Biochemist: The target is an EthD family reductase from the Rhizobium/Agrobacterium group: MRLAPGKYFLAAGAIWLAMTGAAFAEVTLNVSYSGNSSSHFDRDYYVRMHLPLVQKSWGSYGFEACSAFFPSDDKVGVVAVAVCKFKDKQSLDNAFNSSATAAVLDDVKNFTDLMPNRTISTPF

The starting antibody Fv, numbered sequentially along each chain, is: VH: QVQLVQSGAEVKKPGSSVKVSCKASGGTFSDYYIGWVRQAPGQGLEWMGVIDPDDGTTDYPQRFQGRVTITADESTATAYMELRSLRSDDTAVYYCARREKYDLGPGGFAYWGQGTLVTVSS VL: DIQMTQSPSSLSASVGDRVTITCRASDMNVYFLNWYQHKPGEAPKLLIYSIGKLATGVPSRFSGSGSGTDFTLTINNLQPEDFATYYCQQYYHNLVSFGGGTKVEIK

The two are predicted to dock like this:
């Protein structure tokens, strides 16, 4: 009777790696800009220039997509929201910590003088 | 309110080790990086390394590789820095510092502990 | 590692002066550069992040500029509370290094 210890170790190792190779849940980076109807926010630039720059900058880091939303009621205190999806939190962390993020952060002055507020969330 | 509270001053002999604690409060501990910086008397700020408390990933500058170990305990929201094989030129004030992962640009540390004086003498 | 060279190492100035401190990276472009103020007996205080952005609560008399390898911290209308040591700090792929510091002293 031949027992191949290497086969047991490989199978156990494969099971262990599959069970410990935790799937990171999809995350969103939520970017909001507080303001009102008097605030400067160039929506056309944001959608046509900034979001493509984000795609270019973070596309190799598990970035999936950003969508922009502009509240129709200025009394809510928010002038723009972007929801940017990443494969997982590690991908988001790798993207944000990359040198490519410098271009994304520097571009904000080209569409607003408002400070972005950034949070993370998981899809419901 | 964000606070970083460090353990108290220590006097150590050459060849021993020291472990400084940094208890964080405010926000979710795993949402920031904890870095360590020291300042020897009459010297500038010196980087010692960083931990991501979420997964325990660390990064150390070459000069501290093999001598420093940074750890984190998420259940107590506490980071630790251990420096081994102490020498007299390790006498310094040791700071922990917190960087928000997403609010500021990479590498900016907005919140600092009060500092821990470690004196290494015979 | 990236070495950050600050100049001058010290300077003397009077209240109301404009002072300029420079920071130069050794071997490669720096994209994330921060400035800290440090006073004896206190922890360092973040002043400027991402080259030119003011940290919360920092007066507008502080400003940062630069790109590539050369960066500047400027203090306009120097105040008594501004006498301190200033450090630049770069970040690249978890590599962090500080400049040697610039001590701003009262004349």
């Amino acid at each position: 009777m031949r027992l191949a210890p290497g086969k047991y170790f490989l199978a156990a190792g494969a099971i262990w790696l599959a069970m410990t190779g935790a799937a990171f849940a999809e995350v969103t980076l939520n970017v909001s800009y507080s303001g009102n109807s008097s605030s400067h926010f160039d929506r056309d630039y944001y959608v046509r220039m900034h979001l493509p720059l984000v795609q270019k900058s973070w596309g190799s880091y598990g970035f999936e997509a950003c969508s922009a939303f502009f509240p129709s009621d200025d009394k809510v205190g928010v002038v723009a929201v972007a929801v940017c999806k990443f494969k997982d939190k590690q991908s988001l962390d790798n993207a944000f910590n990359s040198s490519a993020t410098a271009a994304v952060l520097d571009d904000v002055k080209n569409f607003t003088d408002l400070m972005p507020n950034r949070t993370i969330s998981t899809p419901f | 309110q964000v606070q970083l509270v460090q353990s108290g001053a220590e006097v150590k002999k050459p060849g021993s080790s020291v472990k400084v604690s940094c208890k964080a409060s405010g926000g979710t501990f795993s949402d920031y990086y904890i870095g360590w910086v020291r300042q020897a008397p009459g010297q500038g700020l010196e980087w010692m390394g960083v931990i991501d408390p979420d997964d325990g990933t660390t990064d150390y500058p070459q000069r501290f590789q093999g001598r420093v170990t940074i750890t984190a305990d998420e259940s107590t929201a506490t980071a630790y820095m251990e420096l081994r094989s102490l020498r007299s030129d390790d006498t310094a004030v040791y700071y922990c510092a917190r960087r928000e992962k997403y609010d500021l640009g990479p590498g900016g540390f907005a919140y600092w502990g009060q500092g821990t004086l470690v004196t290494v003498s015979s | 590692d990236i070495q950050m060279t600050q100049s001058p190492s010290s300077l003397s100035a009077s209240v109301g002066d404009r002072v300029t401190i420079t920071c130069r990276a050794s071997d490669m472009n720096v994209y994330f550069l921060n400035w800290y103020q440090h006073k004896p007996g206190e922890a360092p205080k973040l002043l400027i992040y991402s080259i030119g952005k003011l940290a919360t609560g920092v007066p507008s008399r502080f400003s940062g500029s630069g790109s590539g390898t050369d960066f500047t911290l400027t203090i306009n209308n120097l105040q008594p509370e501004d006498f301190a040591t200033y450090y630049c700090q770069q970040y690249y792929h978890n590599l962090v290094s500080f400049g040697g510091g610039t001590k701003v002293e009262i004349k």

Structural biologist: None of these binders has been made or assayed; all structures and binding effects are predictions.

Biochemist: Heavy Y33 hydrogen-bonds to target N97, heavy P106 rests against target F96 and N97, and light F32 covers target S98, S99, T101 and A102. How well does heavy Y33W + heavy P106A + light F32G bind?

Structural biologist: Probably less well than the starting design, which remains our reference. No reliable pose emerges. Glycine and alanine may give up useful contact surface, or tryptophan may crowd its site.

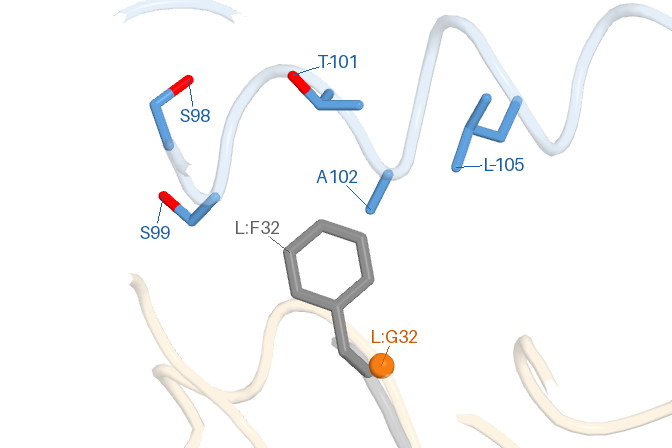
Light F32G overlaid on the reference pose near target S98, S99, T101 and A102, with the old side chain gray, the new orange and target residues blue. Each close-up shows one of several predicted models, with close polar atoms joined by dashes; some don't hold up in repeat predictions, and the text doesn't count them.

Biochemist: Heavy D55 has no consistent partner. Does heavy D55F lose affinity?

Structural biologist: No, it gains predicted affinity and becomes the reference. The ring lies against target K89 and Q90, plausibly covering their side-chain carbons. Heavy S30 and light Y91 gain backbone hydrogen bonds with target K89 and N97 respectively, although heavy Y33 loses its bond to N97.

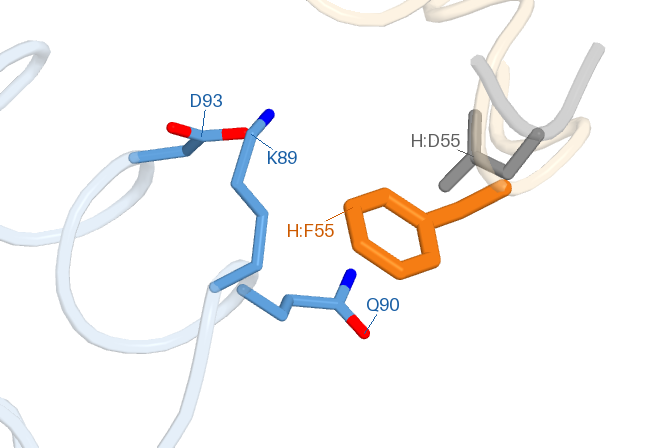
Heavy D55F with target K89, Q90 and D93.

Biochemist: Light Y31 contacts target A102, while light Y92 and H93 graze target S99. Does light Y31K + Y92D + H93S hurt or help?

Structural biologist: It helps in the predictions, so all three carry forward. Light K31 lies along target S99 and A102, while light D92 and S93 make only glancing contact. Light Y91 loses its backbone bond. Flexible or small polar side chains may suit this polar patch better than rings, but no edit can be singled out.

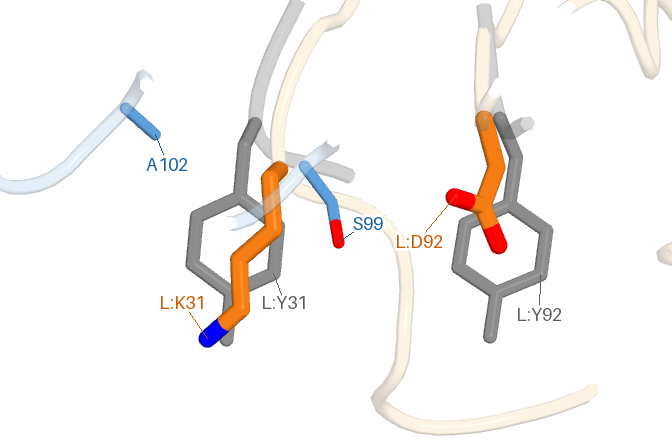
Light Y31K + Y92D with target S99 and A102.

Biochemist: Heavy Y102, in CDR-H3, hydrogen-bonds to target K89 and D93 and nestles against L92, F96 and I120. Heavy D103 brushes target R118, and light N94 bonds to target N97. Is binding better with heavy Y102D + heavy D103G + light N94D?

Structural biologist: No, it is predicted to be far worse, with no dependable pose. One suspect is replacing tyrosine with a carboxylate beside hydrophobic residues and acidic target D93.

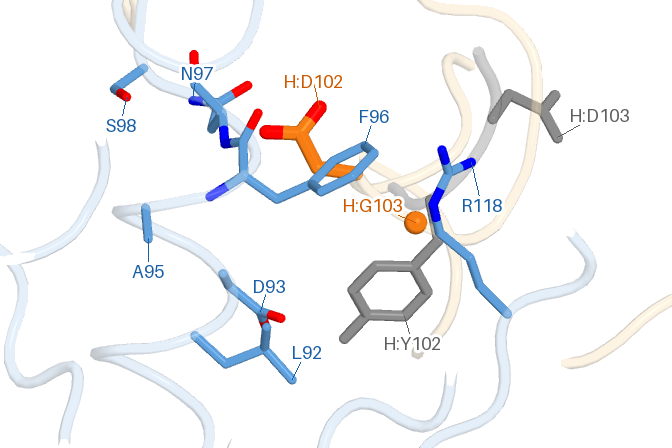
Heavy Y102D + D103G overlaid on the reference pose near target L92, D93, F96 and R118.

Biochemist: Heavy S30 makes a backbone hydrogen bond with target K89; light K53 has no regular contact. How does heavy S30Y + light K53L fare?

Structural biologist: Probably about as well as the reference, which stays. Heavy Y30 keeps the backbone bond and light L53 finds no partner, so these side chains seem to matter little.

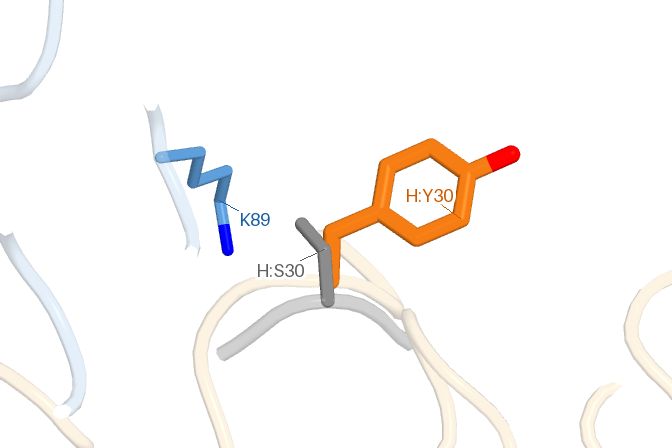
Heavy S30Y with target K89.

Biochemist: Heavy D103 only skims target R118. Does heavy D103I alone lose affinity?

Structural biologist: Yes, the predicted loss is large. The isoleucine makes a backbone hydrogen bond with R118, so the contacts don't explain it. Aspartate may shape the loop or attract the arginine from a distance.

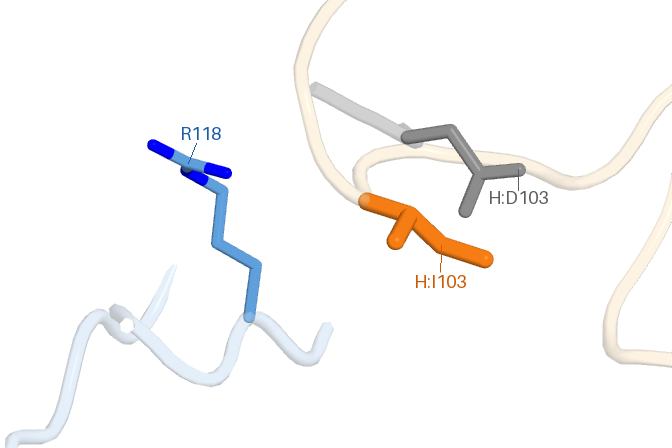
Heavy D103I with target R118.

Biochemist: Heavy Y33 now lightly touches target D93 and N97, and heavy L104 has no stable contact. Does heavy Y33F + L104I hurt or help?

Structural biologist: It hurts predicted binding. Heavy F33 sits against target N97, and heavy I104 just reaches target F96. The missing hydroxyl could matter beside polar residues, or the branched isoleucine could strain the loop.

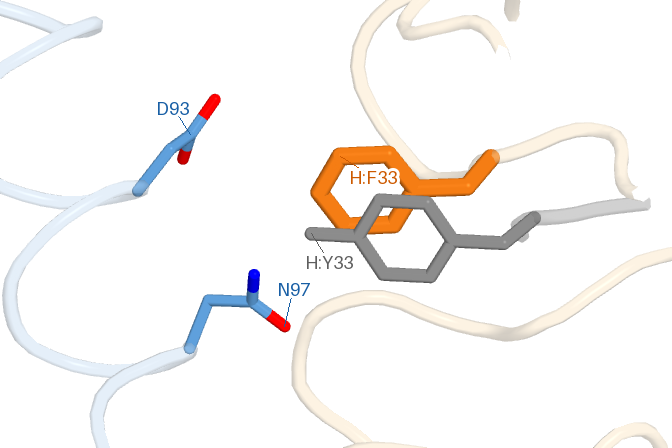
Heavy Y33F with target D93 and N97.

Biochemist: Heavy F55 covers target K89 and Q90, heavy Y102 sits between target D93 and the hydrophobic patch, and light F32 meets target S99, T101 and A102. Is heavy F55L + heavy Y102L + light F32Y a better binder?

Structural biologist: No, it is computed to be much worse, and its placement is uncertain. Three contacting rings change together, so any of them could be responsible.

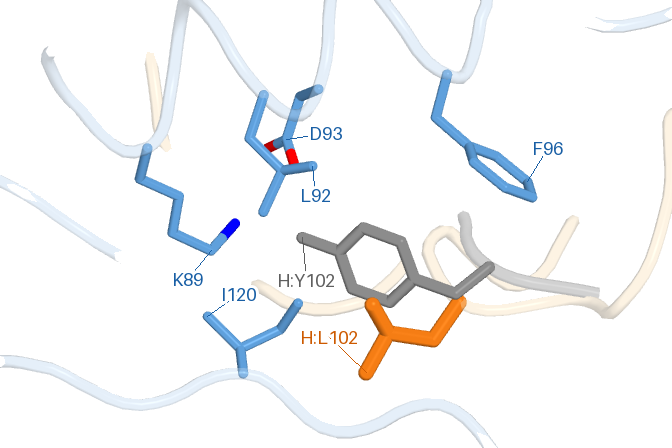
Heavy Y102L overlaid on the reference pose near target K89, L92, D93, F96 and I120.

Biochemist: Heavy P106 leans on target F96, light F32 spans target S99, T101 and A102, and light D92 grazes target S99. How well does heavy P106V + light F32I + light D92E bind?

Structural biologist: Probably far less well. Light E92 gains hydrogen bonds to target Y61 and the S99 backbone, but heavy V106 loses contact, light I32 covers only target S98 and S99, and heavy Y102 loses its bond to target D93. The new contacts apparently cannot replace the old fit.

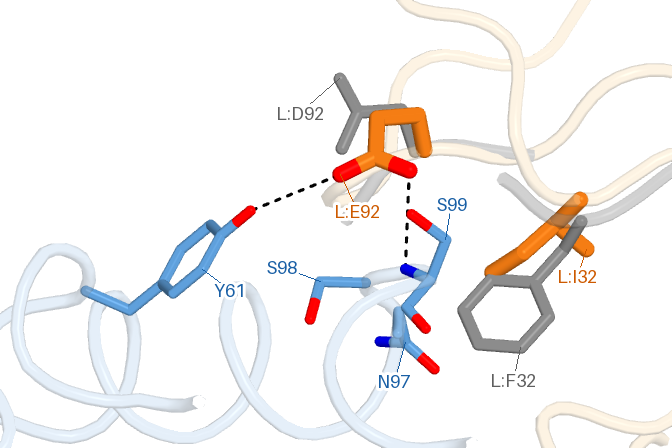
Light F32I + D92E near target Y61, S98 and S99, with the reference overlaid on the new pose.

Biochemist: Heavy L104 has no lasting contact. Does heavy L104P cost affinity?

Structural biologist: Yes, a great deal in the model. The antibody docks differently, with the proline brushing target S38. Proline restricts the backbone and may distort the loop carrying heavy K101 and Y102.

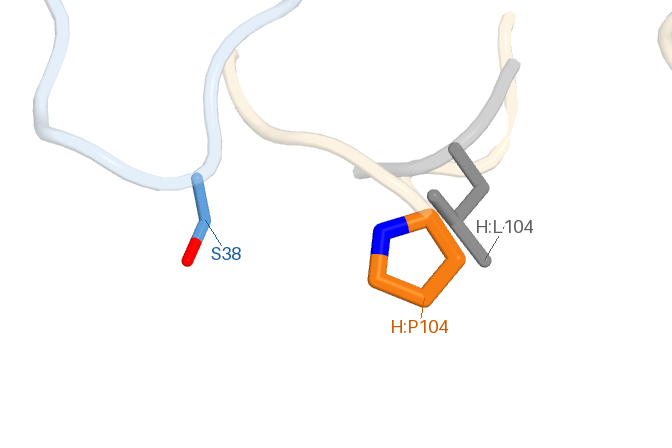
Heavy L104P near target S38, with the reference overlaid on the new pose.

Biochemist: Light S93 skirts target N97, S98 and S99, and light N94 hydrogen-bonds to target N97. Does light S93Y + N94Y hurt or help?

Structural biologist: It hurts predicted binding badly, leaving no trustworthy pose. Two bulky rings may not fit here, and the asparagine's bond is presumably lost.

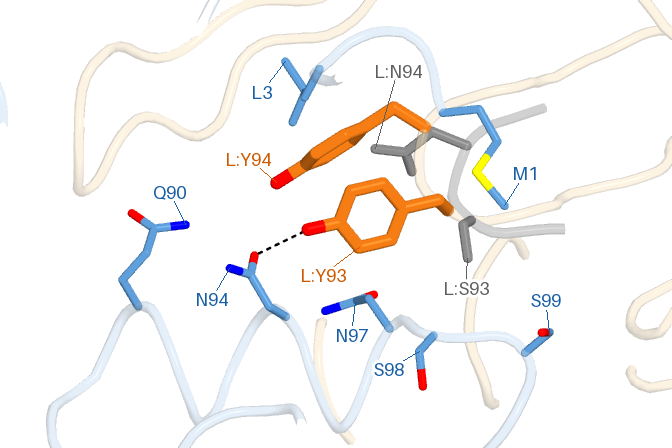
Light S93Y + N94Y with target N97, S98 and S99.

Biochemist: Heavy K101 forms a salt bridge with target D93, close to the like charge of target K89. Is binding better with heavy K101R?

Structural biologist: No, it is expected to be far worse, and no clear pose is found. The charge is preserved, which suggests that lysine's slimmer shape or bonding geometry matters.

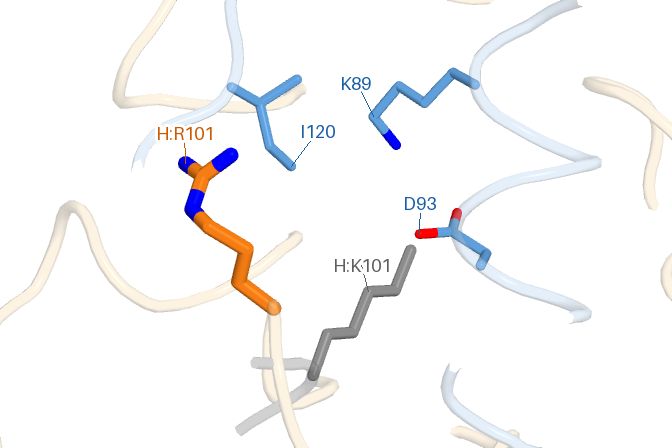
Heavy K101R with target K89, D93 and I120.

Biochemist: Light I51 has no consistent contact, and light Y91 now lies against target N97 and hydrogen-bonds to it. How well does light I51K + Y91R bind?

Structural biologist: Probably far better, and it becomes the reference. Light R91 bonds to both the side chain and backbone of target N97, and light D92 gains a bond to target S99, though heavy Y102 loses contact with target F96. Arginine's reach and multiple donors are the likelier cause, since light K51 finds no partner, but neither edit appears alone.

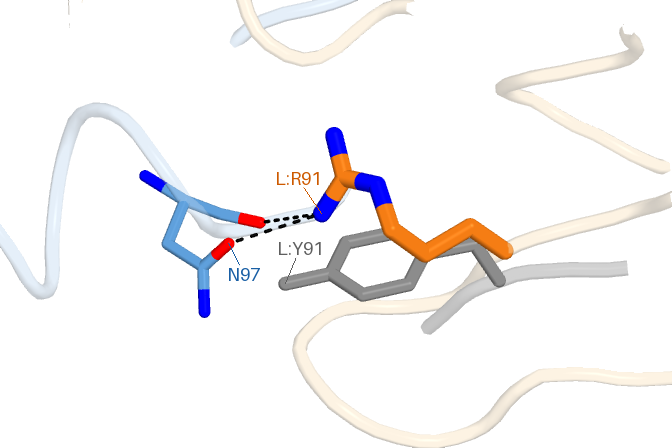
Light Y91R with target N97.

Biochemist: Heavy K101 still pairs with target D93 near target K89. Does heavy K101F lose affinity?

Structural biologist: Yes, predicted affinity falls sharply, with no convincing pose. Phenylalanine removes any repulsion from K89 but cannot form the salt bridge. Taken with the arginine mutant, this suggests the site needs both lysine's charge and its shape.

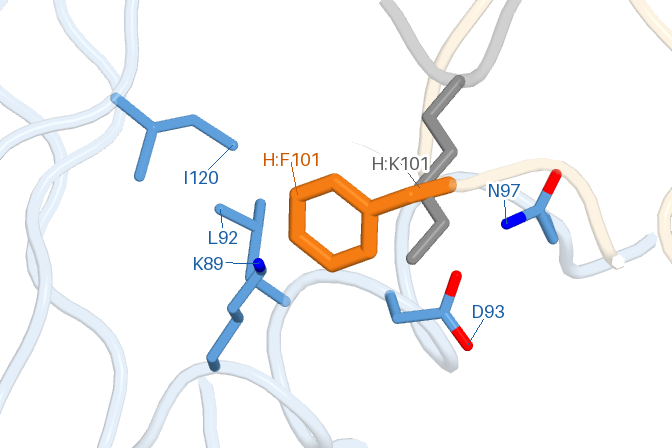
Heavy K101F with target K89, L92, D93, N97 and I120.

Biochemist: Heavy Y102 bonds to target K89 and D93, contacts L92 and I120, and makes a backbone bond with R118. Does heavy Y102L alone hurt or help?

Structural biologist: It hurts greatly in the predictions, and the pose is unresolved. Leucine is hydrophobic but lacks the ring and hydroxyl. Tyrosine seems to serve the nonpolar and charged neighbors together, which neither leucine nor aspartate can.

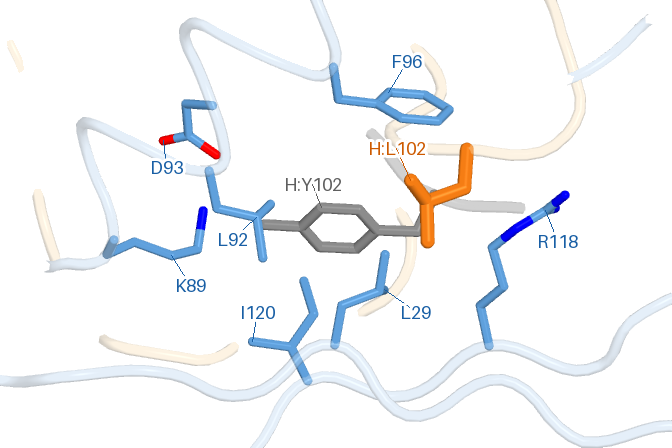
Heavy Y102L with target K89, L92, D93, R118 and I120.

Biochemist: Which design is best overall?

Structural biologist: The one carrying heavy D55F and light Y31K + I51K + Y91R + Y92D + H93S. It has a confidently modelled interface and is predicted to bind far better than the start: VH: QVQLVQSGAEVKKPGSSVKVSCKASGGTFSDYYIGWVRQAPGQGLEWMGVIDPDFGTTDYPQRFQGRVTITADESTATAYMELRSLRSDDTAVYYCARREKYDLGPGGFAYWGQGTLVTVSS VL: DIQMTQSPSSLSASVGDRVTITCRASDMNVKFLNWYQHKPGEAPKLLIYSKGKLATGVPSRFSGSGSGTDFTLTINNLQPEDFATYYCQQRDSNLVSFGGGTKVEIK

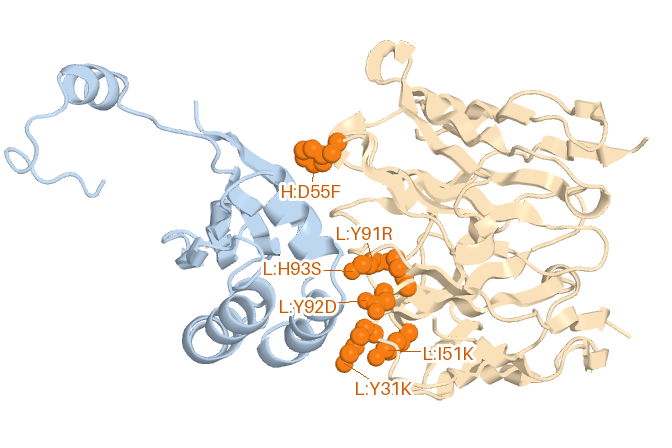
The final complex, with the target pale blue, the binder pale orange and changed side chains as orange spheres.

Biochemist: So what does this target want?

Structural biologist: The predictions favor a binder that follows the helical surface from target K89 to L105 and reaches the strand bearing R118 and I120. On the heavy chain, they favor phenylalanine at 55 over target K89 and Q90, lysine at 101 against target D93, and tyrosine at 102 for combined packing and hydrogen bonding. Target N97 is best surrounded by polar partners: heavy R99, light R91 and light N94. Heavy Y33, heavy P106 and light F32 supply packing worth keeping, though that evidence comes from combined edits.

The predictions argue against bulky rings at light 93 and 94 together, and against even conservative swaps at heavy 101. They also favor leaving heavy D103 and L104 alone, since CDR-H3 residues with little direct contact may still hold their neighbors in place.